# Substitutions in an antibody Fv against Immunity protein 22

The target was Immunity protein 22 from Bacillaceae, possibly a single domain of it. Its site spanned strands, loops and parts of helices, mixing aromatic side chains with many acidic ones.

Target sequence: MEKQGMVSIWLGNIKTQNQLEKYVNLTYDEDGESIPSKFFVDFSIDMDETDEDFIEKAVLEEKSDNISALLEGCSYEEIILPKIRGYVNVNKLYNAVILIYNFEYEDLVNSFEDFDYITSTSYLQ

Starting Fv: VH: QITLKESGPTLVKPTQTLTLTCTFSGFSLSWSNVKFSWIRQPPGKALEWLALIDRDDNVSNNPSLKSRLTVTKDTSKNQVVLTMTNMDPVDTATYYCARNLIFYILAYWGQGTLVTVSS VL: DIQMTQSPSSLSTSVGDRVTITCRASQGINNRLAWYQQKPGKAPKLLIYEASRLESGVASRFSGSGSGTDFTFTISSLQPEDVATYFCQQGYSSPFTFGQGTKLEIK

Predicted complex (target, then binder):
């Protein structure tokens, strides 16, 4: 659900940045209306509860099980990382990250194919 | 820690093309989902947003200046470059580069460089 | 383009006073508003984002409120180091326009 000050975090594996963009980014029909991406469908995310501009995503060159390496460069990482290091245990190698800001995922789907929902936390100090 | 610094000419004649370079450190462009903006401020006046470049080199320009602006990146040099054509005395301003966070907020600014346009 | 109108243009008041600056958007921008402080000869510094959220390392006497079109920036007790020009900026749609600024001085 839309929630100011919250960020929801997914980790996964995908071959290229272009493939991640296609997985997450909206497309548009002939009338200019947005079509939910496969990511939104896979995790049952309602497009009315968020905005494409609230999404950050990246593919790393190498897989990592270090949450600090995985989130390096995301907005407000200096606030997010201290809040989650104490309870997020990454037990798998990932090379991809998706974040939705001002959104708290209700944990409807924990995992779908190559992506896992990890947690939601505050990006506010 | 991200730092940004603008460099380029401080004096430009009317009709000439301005090229400014923003050099940054503390961050790698090769995998970062980071955006950069150029902003200017005429002496004693309001800030004016000029352009934004994203990770994939997509550029959003201020429509009032769109035909005059070019923004590019050189990841090997950690540089973002602004080119502005057909300079006029009204373009005299301090030019800043800045890093955007999510929601287009400008969290990190360069110190700025004053560009004077006069004959 | 979304026009951002600040009020007042300038303000002179005493140390310890409460300062209020307003910013009005020409259309709804939700909470996509930031406040910046700019001291003479320096780049702007982000103070408030998302209308009401305090940036890390910024003093708690600064605050912001509002949503939609009407926004308020407050300094609860003015300090000498707060002499500056203050700007709002909308982050809702390109071009990301700024208010004209409010110059704050101490009597």
């Amino acid at each position: 659900m839309e929630k100011q000050g919250m960020v929801s975090i997914w980790l996964g594996n995908i071959k290229t940045q272009n493939q991640l963009e296609k997985y997450v980014n909206l497309t548009y029909d002939e009338d200019g209306e947005s079509i939910p991406s496969k990511f939104f469908v896979d995790f049952s995310i309602d497009m009315d509860e968020t905005d494409e501009d609230f999404i950050e995503k990246a593919v790393l060159e190498e897989k990592s099980d270090n949450i600090s390496a995985l989130l390096e460069g995301c907005s407000y990482e200096e606030i997010i990382l201290p809040k989650i290091r104490g309870y997020v245990n990454v037990n798998k190698l990932y090379n991809a990250v998706i974040l939705i800001y001002n959104f708290e995922y209700e944990d409807l789907v924990n995992s779908f194919e190559d992506f896992d929902y990890i947690t939601s936390t505050s990006y506010l100090q | 820690q991200i730092t940004l610094k603008e460099s380029g000419p401080t004096l430009v004649k009317p009709t000439q093309t301005l090229t400014l370079t923003c050099t940054f450190s503390g961050f790698s462009l090769s995998w970062s989902n980071v955006k950069f903006s150029w902003i200017r401020q005429p002496p004693g006046k309001a800030l004016e947003w000029l352009a934004l470049i994203d990770r994939d080199d997509n550029v959003s320009n201020n429509p009032s200046l769109k035909s005059r602006l070019t923004v590019t990146k050189d990841t090997s040099k950690n540089q973002v470059v602004l080119t502005m054509t057909n300079m006029d005395p009204v373009d005299t301003a301090t030019y800043y580069c800045a890093r955007n966070l999510i929601f287009y907020i400008l969290a990190y600014w360069g110190q700025g460089t004053l560009v004077t346009v006069s004959s | 383009d979304i026009q951002m109108t600040q009020s007042p243009s300038s303000l002179s008041t005493s140390v310890g006073d409460r300062v209020t600056i307003t910013c009005r958007a020409s259309q709804g921008i939700n909470n996509r508003l930031a406040w910046y402080q700019q001291k003479p000869g320096k780049a702007p510094k982000l103070l408030i984002y998302e209308a009401s959220r305090l940036e890390s390392g910024v003093a708690s006497r600064f605050s912001g409120s509002g949503s939609g079109t009407d926004f308020t920036f407050t300094i609860s007790s003015l300090q000498p180091e707060d002499v500056a020009t203050y700007f709002c900026q909308q982050g809702y749609s390109s071009p990301f326009t700024f208010g004209q600024g409010t110059k704050l001085e101490i009597k």

Numbering is sequential along each chain, not by an antibody scheme, and binder residues are labelled heavy or light. At the start, heavy Ile102 and Phe103 in CDR-H3 lay against target Phe54 and Tyr101. CDR-H1 met target Glu56 and Glu72, while the light chain reached target Leu124 near the C-terminus.

All structures and outcomes here were computed from models of the interface, not measured. Each candidate was made from the best design so far, called the working design, and compared with it.

## Candidate 1: heavy p.Phe27Thr / heavy p.Trp31Gln / light p.Arg32Thr

In CDR-H1, heavy Trp31 had rested on target Glu72, while heavy Phe27 had no consistent partner. Light Arg32 had lain against target Phe54. With smaller polar residues at all three, predicted affinity was far lower.

The complex could not be modelled reliably. Lost packing or an altered loop shape may have been responsible, but no single substitution could be blamed.

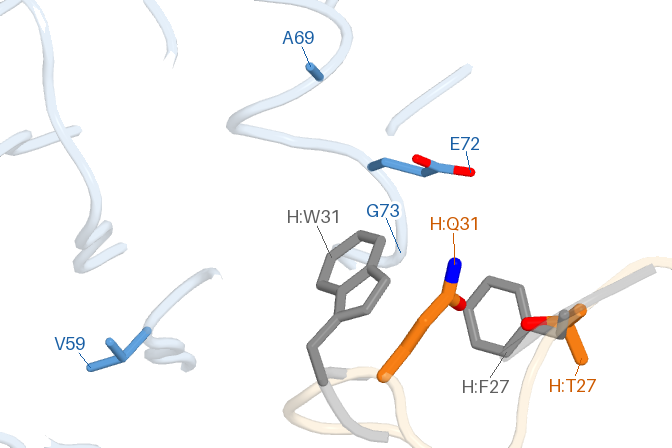
Heavy p.Trp31Gln / p.Phe27Thr are laid onto the earlier pose, old side chains in gray and new in orange, with target Val59, Ala69, Glu72 and Gly73 in blue. The close-ups each come from a single predicted structure, whose polar contacts are dashed; the description keeps to bonds found in a majority of the models.

## Candidate 2: heavy p.Ile102Gly

Heavy Ile102 had nestled among target Phe54, Glu56, Ser75, Tyr76 and Tyr101, its backbone hydrogen-bonded to Ser75. Glycine here was predicted to weaken binding severely.

No dependable pose emerged. Glycine lacks a side chain, so it probably emptied this largely aromatic pocket and loosened CDR-H3.

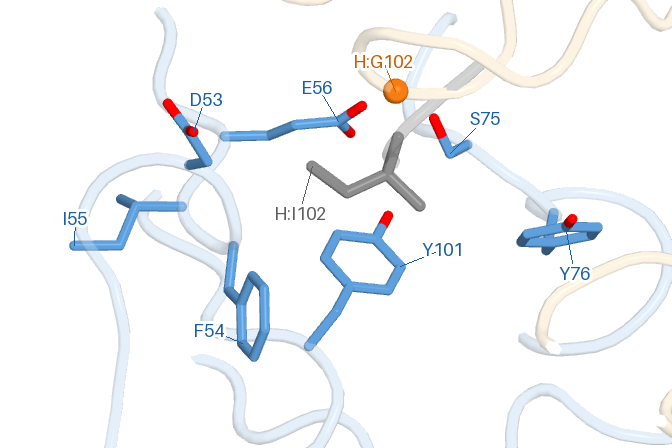
Heavy p.Ile102Gly is laid onto the earlier pose among target Phe54, Glu56, Ser75, Tyr76 and Tyr101.

## Candidate 3: heavy p.Ile105Glu

Further along CDR-H3, heavy Ile105 had only grazed target Tyr76. With glutamate, the modelled interaction became much stronger, and this became the working design.

Heavy Glu105 hydrogen-bonded to target Tyr76, probably giving the tyrosine hydroxyl an acceptor that isoleucine could not supply. Elsewhere, light Arg53 gained hydrogen bonds to target Gln4 and Tyr123, while heavy Tyr104 lost its bond to target Asp53.

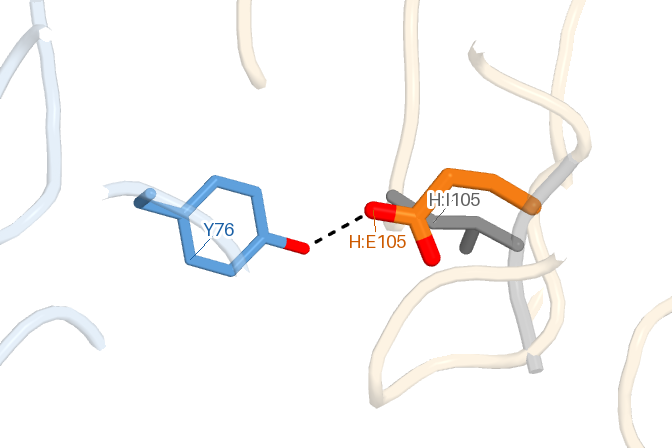
Heavy p.Ile105Glu is shown beside target Tyr76.

## Candidate 4: heavy p.Leu101Gly / heavy p.Glu105Ile / light p.Glu55Asp

Heavy Leu101 had covered target Ser75 and Tyr76, heavy Glu105 had bonded to that tyrosine, and light Glu55 had brushed target Gln125. The candidate underperformed in silico by a wide margin.

Its placement on the target was uncertain. Undoing the previous gain likely contributed, perhaps compounded by removing the leucine from the same target loop.

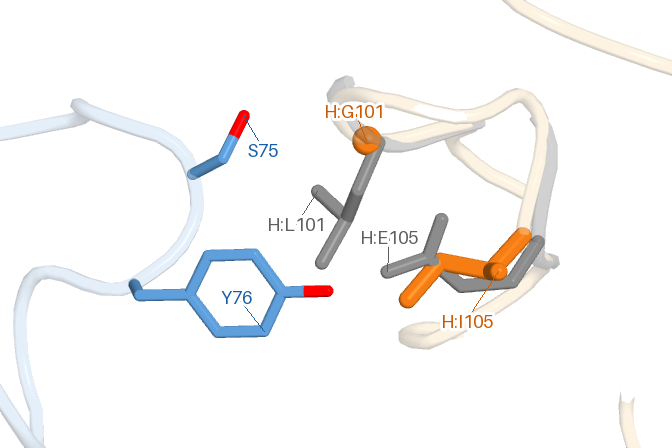
Heavy p.Leu101Gly / p.Glu105Ile are shown with target Ser75 and Tyr76.

## Candidate 5: heavy p.Ser30Arg / light p.Arg53Asn

Heavy Ser30 had skimmed target Gln17 and Lys57 to Val59. Light Arg53, in CDR-L2, had bonded to target Gln4 and Tyr123 and leaned on Leu124. Predicted affinity was much higher, and both substitutions were carried forward.

Heavy Arg30 lay along target Ala58 and Leu60 and hydrogen-bonded to the backbone of Ala69 and Glu72. Arginine's length and hydrogen-bond donors plausibly suited those carbonyls. Light Asn53 stayed against target Leu124, and light Glu50 picked up a bond to target Gln4. Either substitution, or both, could have contributed.

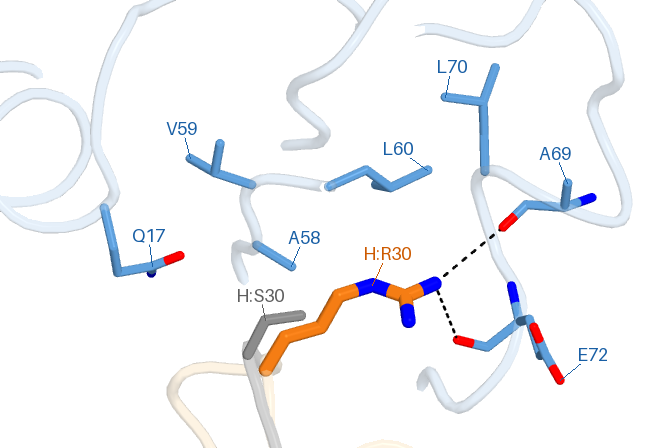
Heavy p.Ser30Arg is shown with target Ala58, Leu60, Ala69 and Glu72.

## Candidate 6: light p.Asn53Arg / light p.Ser93Asn

Light Asn53 had touched target Leu124, whereas light Ser93 in CDR-L3 had no lasting contact. The pair was predicted to diminish binding and was dropped.

The restored arginine regained its bonds to target Gln4 and Tyr123, but light Glu50 lost its own to both, and to target Asn102. Since light Asn93 still had no partner, competition between arginine and the neighboring glutamate seemed the likelier cause.

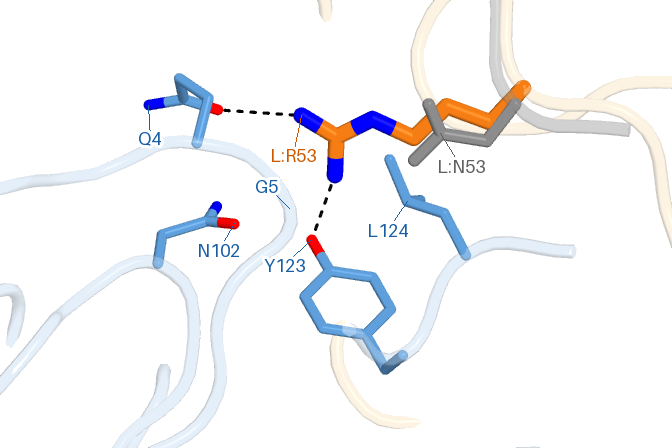
Light p.Asn53Arg is shown near target Gln4, Asn102, Tyr123 and Leu124.

## Candidate 7: heavy p.Arg55Gly / heavy p.Leu101Thr

Heavy Arg55 in CDR-H2 had rested on target Gln17, and heavy Leu101 on target Tyr76. The modelled interaction got far weaker.

Heavy Gly55 made no stable contact, while heavy Thr101 kept its packing and added a hydrogen bond to target Tyr76. That bond apparently could not offset the loss of the arginine, of leucine's nonpolar bulk, or of both.

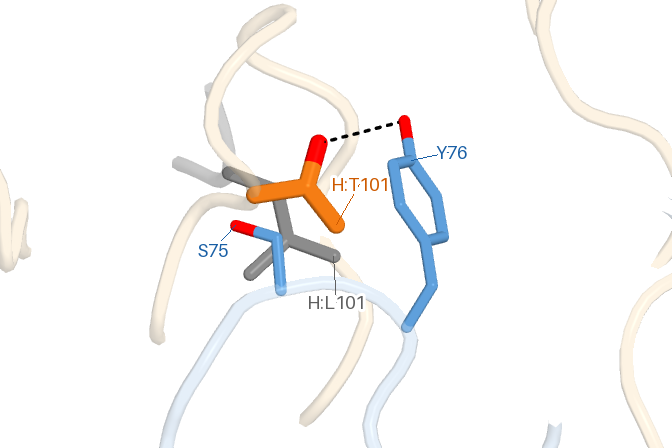
Heavy p.Leu101Thr is shown against target Ser75 and Tyr76.

## Candidate 8: heavy p.Arg55Ser / light p.Arg32Tyr / light p.Pro95Ser

Heavy Arg55 had met target Gln17 and light Arg32 target Phe54, while light Pro95 had no regular partner. Predicted affinity fell sharply.

Light Tyr32 still reached target Phe54, but heavy Ser55 lost target Gln17. Removal of heavy Arg55, shared with the previous candidate, was a plausible cause, although replacing the proline might also have disturbed CDR-L3.

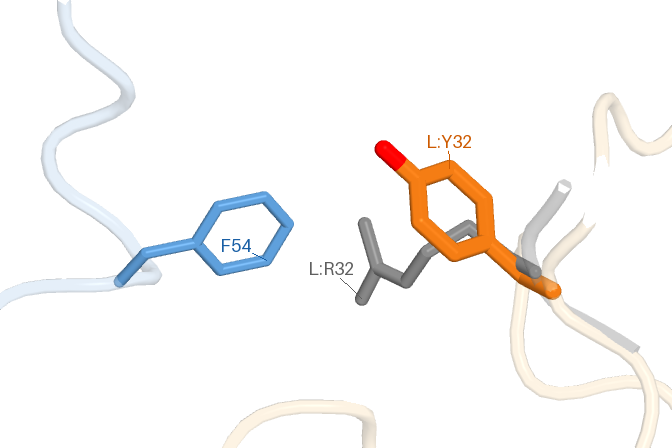
Light p.Arg32Tyr is shown beside target Phe54.

## Candidate 9: heavy p.Ile102Val / light p.Glu55Asp

Heavy Ile102 had contacted target Phe54, Ser75, Tyr76 and Tyr101, and light Glu55 had sat near the similarly charged target Glu78. Shortening both left predicted affinity about the same, so the working design stood.

Heavy Val102 traded target Tyr76 for Glu56 and made a backbone hydrogen bond to Ser75. Light Asp55 merely grazed target Tyr76. Unlike glycine, valine seemed to retain enough branched, nonpolar bulk for the pocket.

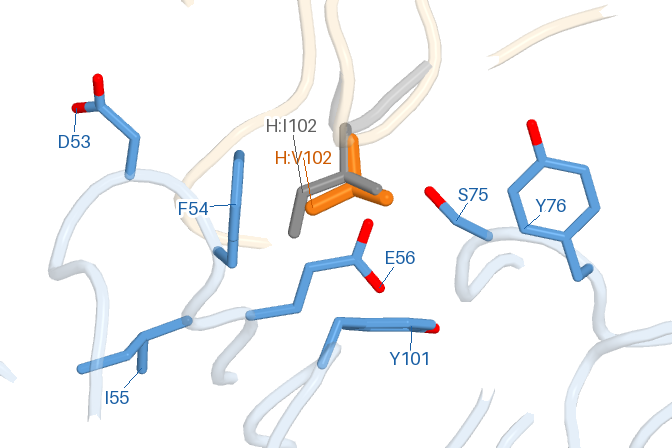
Heavy p.Ile102Val is shown among target Phe54, Glu56, Ser75, Tyr76 and Tyr101.

## Candidate 10: heavy p.Ser32Glu / heavy p.Asn33Met / light p.Glu50Gln

Heavy Ser32 had bonded to the backbone of target Lys57, and heavy Asn33 had touched target Glu56. Light Glu50 had bonded to target Gln4, Asn102 and Tyr123. The candidate roughly matched the working design in silico and was not kept.

Heavy Met33 spread over target Glu56, Lys57 and Cys74. Heavy Glu32 packed against target Gln17 and Lys57, but lost the backbone bonds and approached acidic Glu21. Light Gln50 held only target Tyr123. Added packing may have balanced the polar losses.

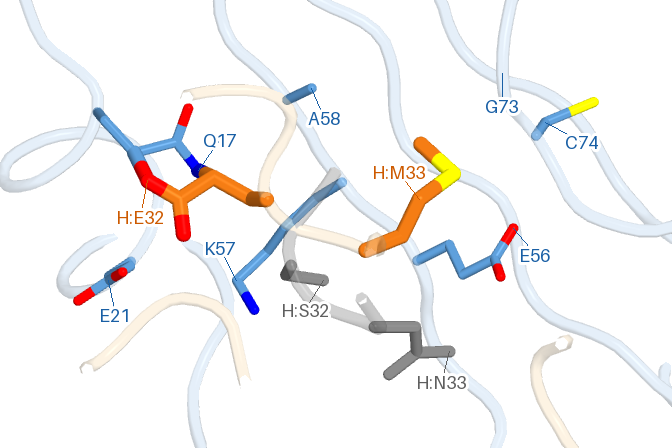
Heavy p.Ser32Glu / p.Asn33Met are shown with target Gln17, Glu21, Glu56, Lys57 and Cys74.

## Candidate 11: heavy p.Arg99Lys / heavy p.Phe103Gln / light p.Glu50Asp

Heavy Arg99 had brushed target Gly73, and heavy Phe103 had fitted among target Phe54, Tyr76, Asn102 and Tyr123. Light Glu50 had bonded to target Gln4, Asn102 and Tyr123. Together the substitutions were predicted to weaken binding greatly.

Heavy Gln103 reached only target Asp53 and Phe54, heavy Lys99 had no partner, and light Asp50 held target Gln4 through its backbone. Heavy Glu105 also lost its bond to target Tyr76. Taking a ring out of an aromatic cluster was a likely cost, though it was not tested alone.

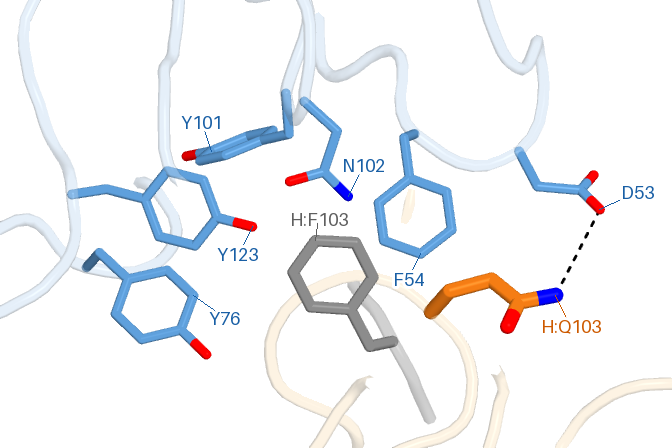
Heavy p.Phe103Gln is shown with target Asp53, Phe54, Tyr76, Asn102 and Tyr123.

## Candidate 12: heavy p.Arg30Glu / light p.Glu55Tyr

Heavy Arg30 had engaged target Ala58, Leu60, Ala69 and Glu72, while light Glu55 had lain near target Glu78. Predicted affinity was lower.

Both new side chains made only glancing contact. Glutamate cannot donate hydrogen bonds to backbone carbonyls as arginine does, which probably explained part of the decline.

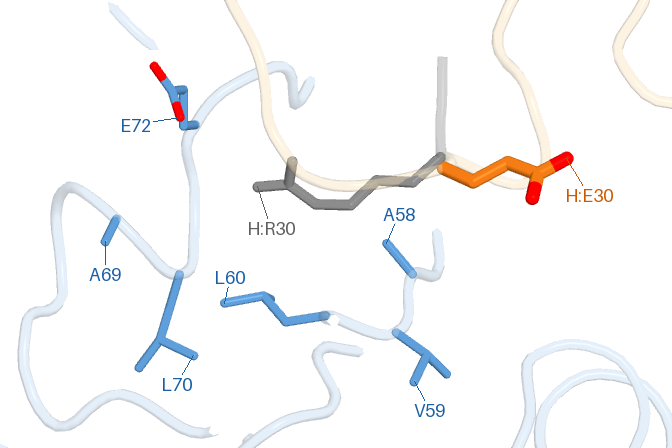
Heavy p.Arg30Glu is shown near target Ala58, Leu60, Ala69 and Glu72.

## Candidate 13: heavy p.Lys35Arg

Heavy Lys35 in CDR-H1 had no persistent target contact. Arginine left the modelled interaction essentially unchanged and was not adopted. It kept the charge and scarcely reached target Asp53, apparently too little to matter.

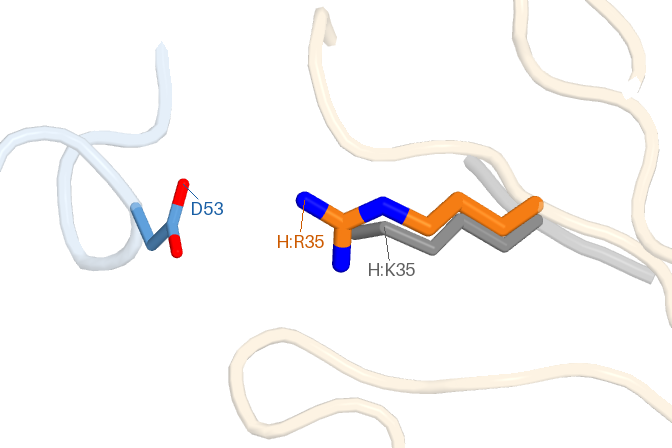
Heavy p.Lys35Arg is shown with target Asp53.

## Candidate 14: light p.Ser56Leu

Light Ser56 had touched target Glu78 and bonded through its backbone to target Gln125. Leucine made no appreciable difference to predicted affinity, so serine stayed.

Light Leu56 lay against both residues, and the backbone bonding to target Gln125 shifted to light Leu54 and Glu55. Extra packing at a possibly mobile chain end seemed to offer little.

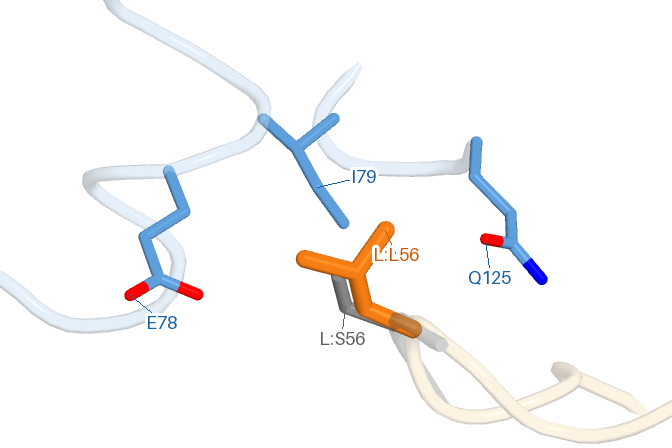
Light p.Ser56Leu is shown with target Glu78, Ile79 and Gln125.

## Candidate 15: heavy p.Asn33Ser / heavy p.Ile102Val / light p.Glu55Asp

Heavy Asn33 had rested on target Glu56, heavy Ile102 had filled the aromatic pocket, and light Glu55 had neighbored target Glu78. The combination was predicted to boost binding and became the working design.

Heavy Ser33 hydrogen-bonded to target Glu56, heavy Val102 sat as in candidate 9, and the backbone of light Asp55 bonded to target Gln125. Because the latter two substitutions had been neutral together, serine appeared to make the difference in this background. Its short hydroxyl probably suited the carboxylate.

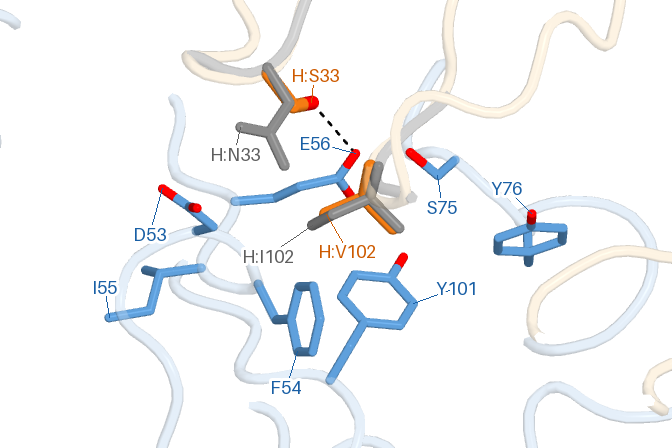
Heavy p.Ile102Val / p.Asn33Ser are shown with target Phe54, Glu56, Ser75 and Tyr101.

## Candidate 16: heavy p.Lys35Arg

In the new working design, heavy Lys35 still lacked a target partner. Predicted affinity again held about level with arginine, and lysine was retained. The arginine found no stable contact either, suggesting that this position lay outside the interface.

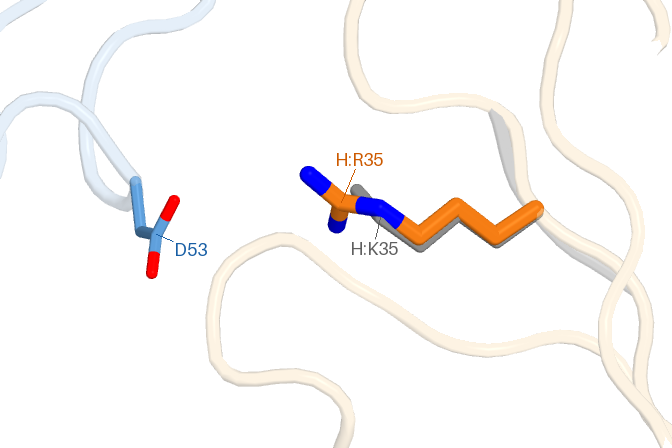
Heavy p.Lys35Arg is drawn together with target Asp53.

## The final design

Candidate 15 was the best overall, with far higher predicted affinity than the start and a confidently modelled interface. It carried heavy p.Ser30Arg / p.Asn33Ser / p.Ile102Val / p.Ile105Glu and light p.Arg53Asn / p.Glu55Asp.

Final Fv: VH: QITLKESGPTLVKPTQTLTLTCTFSGFSLRWSSVKFSWIRQPPGKALEWLALIDRDDNVSNNPSLKSRLTVTKDTSKNQVVLTMTNMDPVDTATYYCARNLVFYELAYWGQGTLVTVSS VL: DIQMTQSPSSLSTSVGDRVTITCRASQGINNRLAWYQQKPGKAPKLLIYEASNLDSGVASRFSGSGSGTDFTFTISSLQPEDVATYFCQQGYSSPFTFGQGTKLEIK

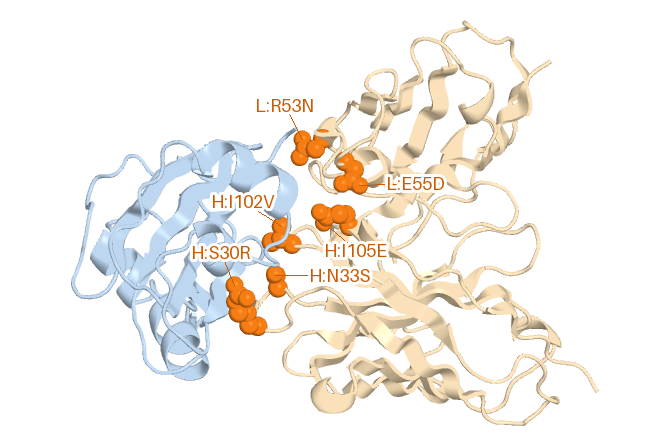
The whole final complex is shown with the target pale blue, the binder pale orange and side chains that differ from the start as orange spheres.

## What this target wants from a binder

The predictions favored a nonpolar CDR-H3 tip against target Phe54, Tyr76, Tyr101 and Tyr123, made of heavy Leu101, valine or isoleucine at heavy 102, and heavy Phe103. Beside it, heavy Glu105 supplied a hydrogen bond to target Tyr76. The evidence was cleanest at heavy 102 and 105, where substitutions were tested alone.

In CDR-H1, the models favored long heavy Arg30 reaching the target backbone at Ala69 and Glu72, and small heavy Ser33 bonding to target Glu56. Heavy Trp31 packed broadly between the target's strands and its Glu72 to Cys74 loop. In CDR-H2, heavy Arg55 ended in a salt bridge with target Glu21. On the light chain, compact Asn53 appeared preferable to arginine beside target Gln4 and Leu124.

The predictions argued against glycine at heavy 102 and isoleucine at heavy 105. Less certainly, because other substitutions came with them, they also disfavored an acid at heavy 30, glutamine in place of heavy Trp31 or Phe103, and smaller residues at heavy 55 or 101.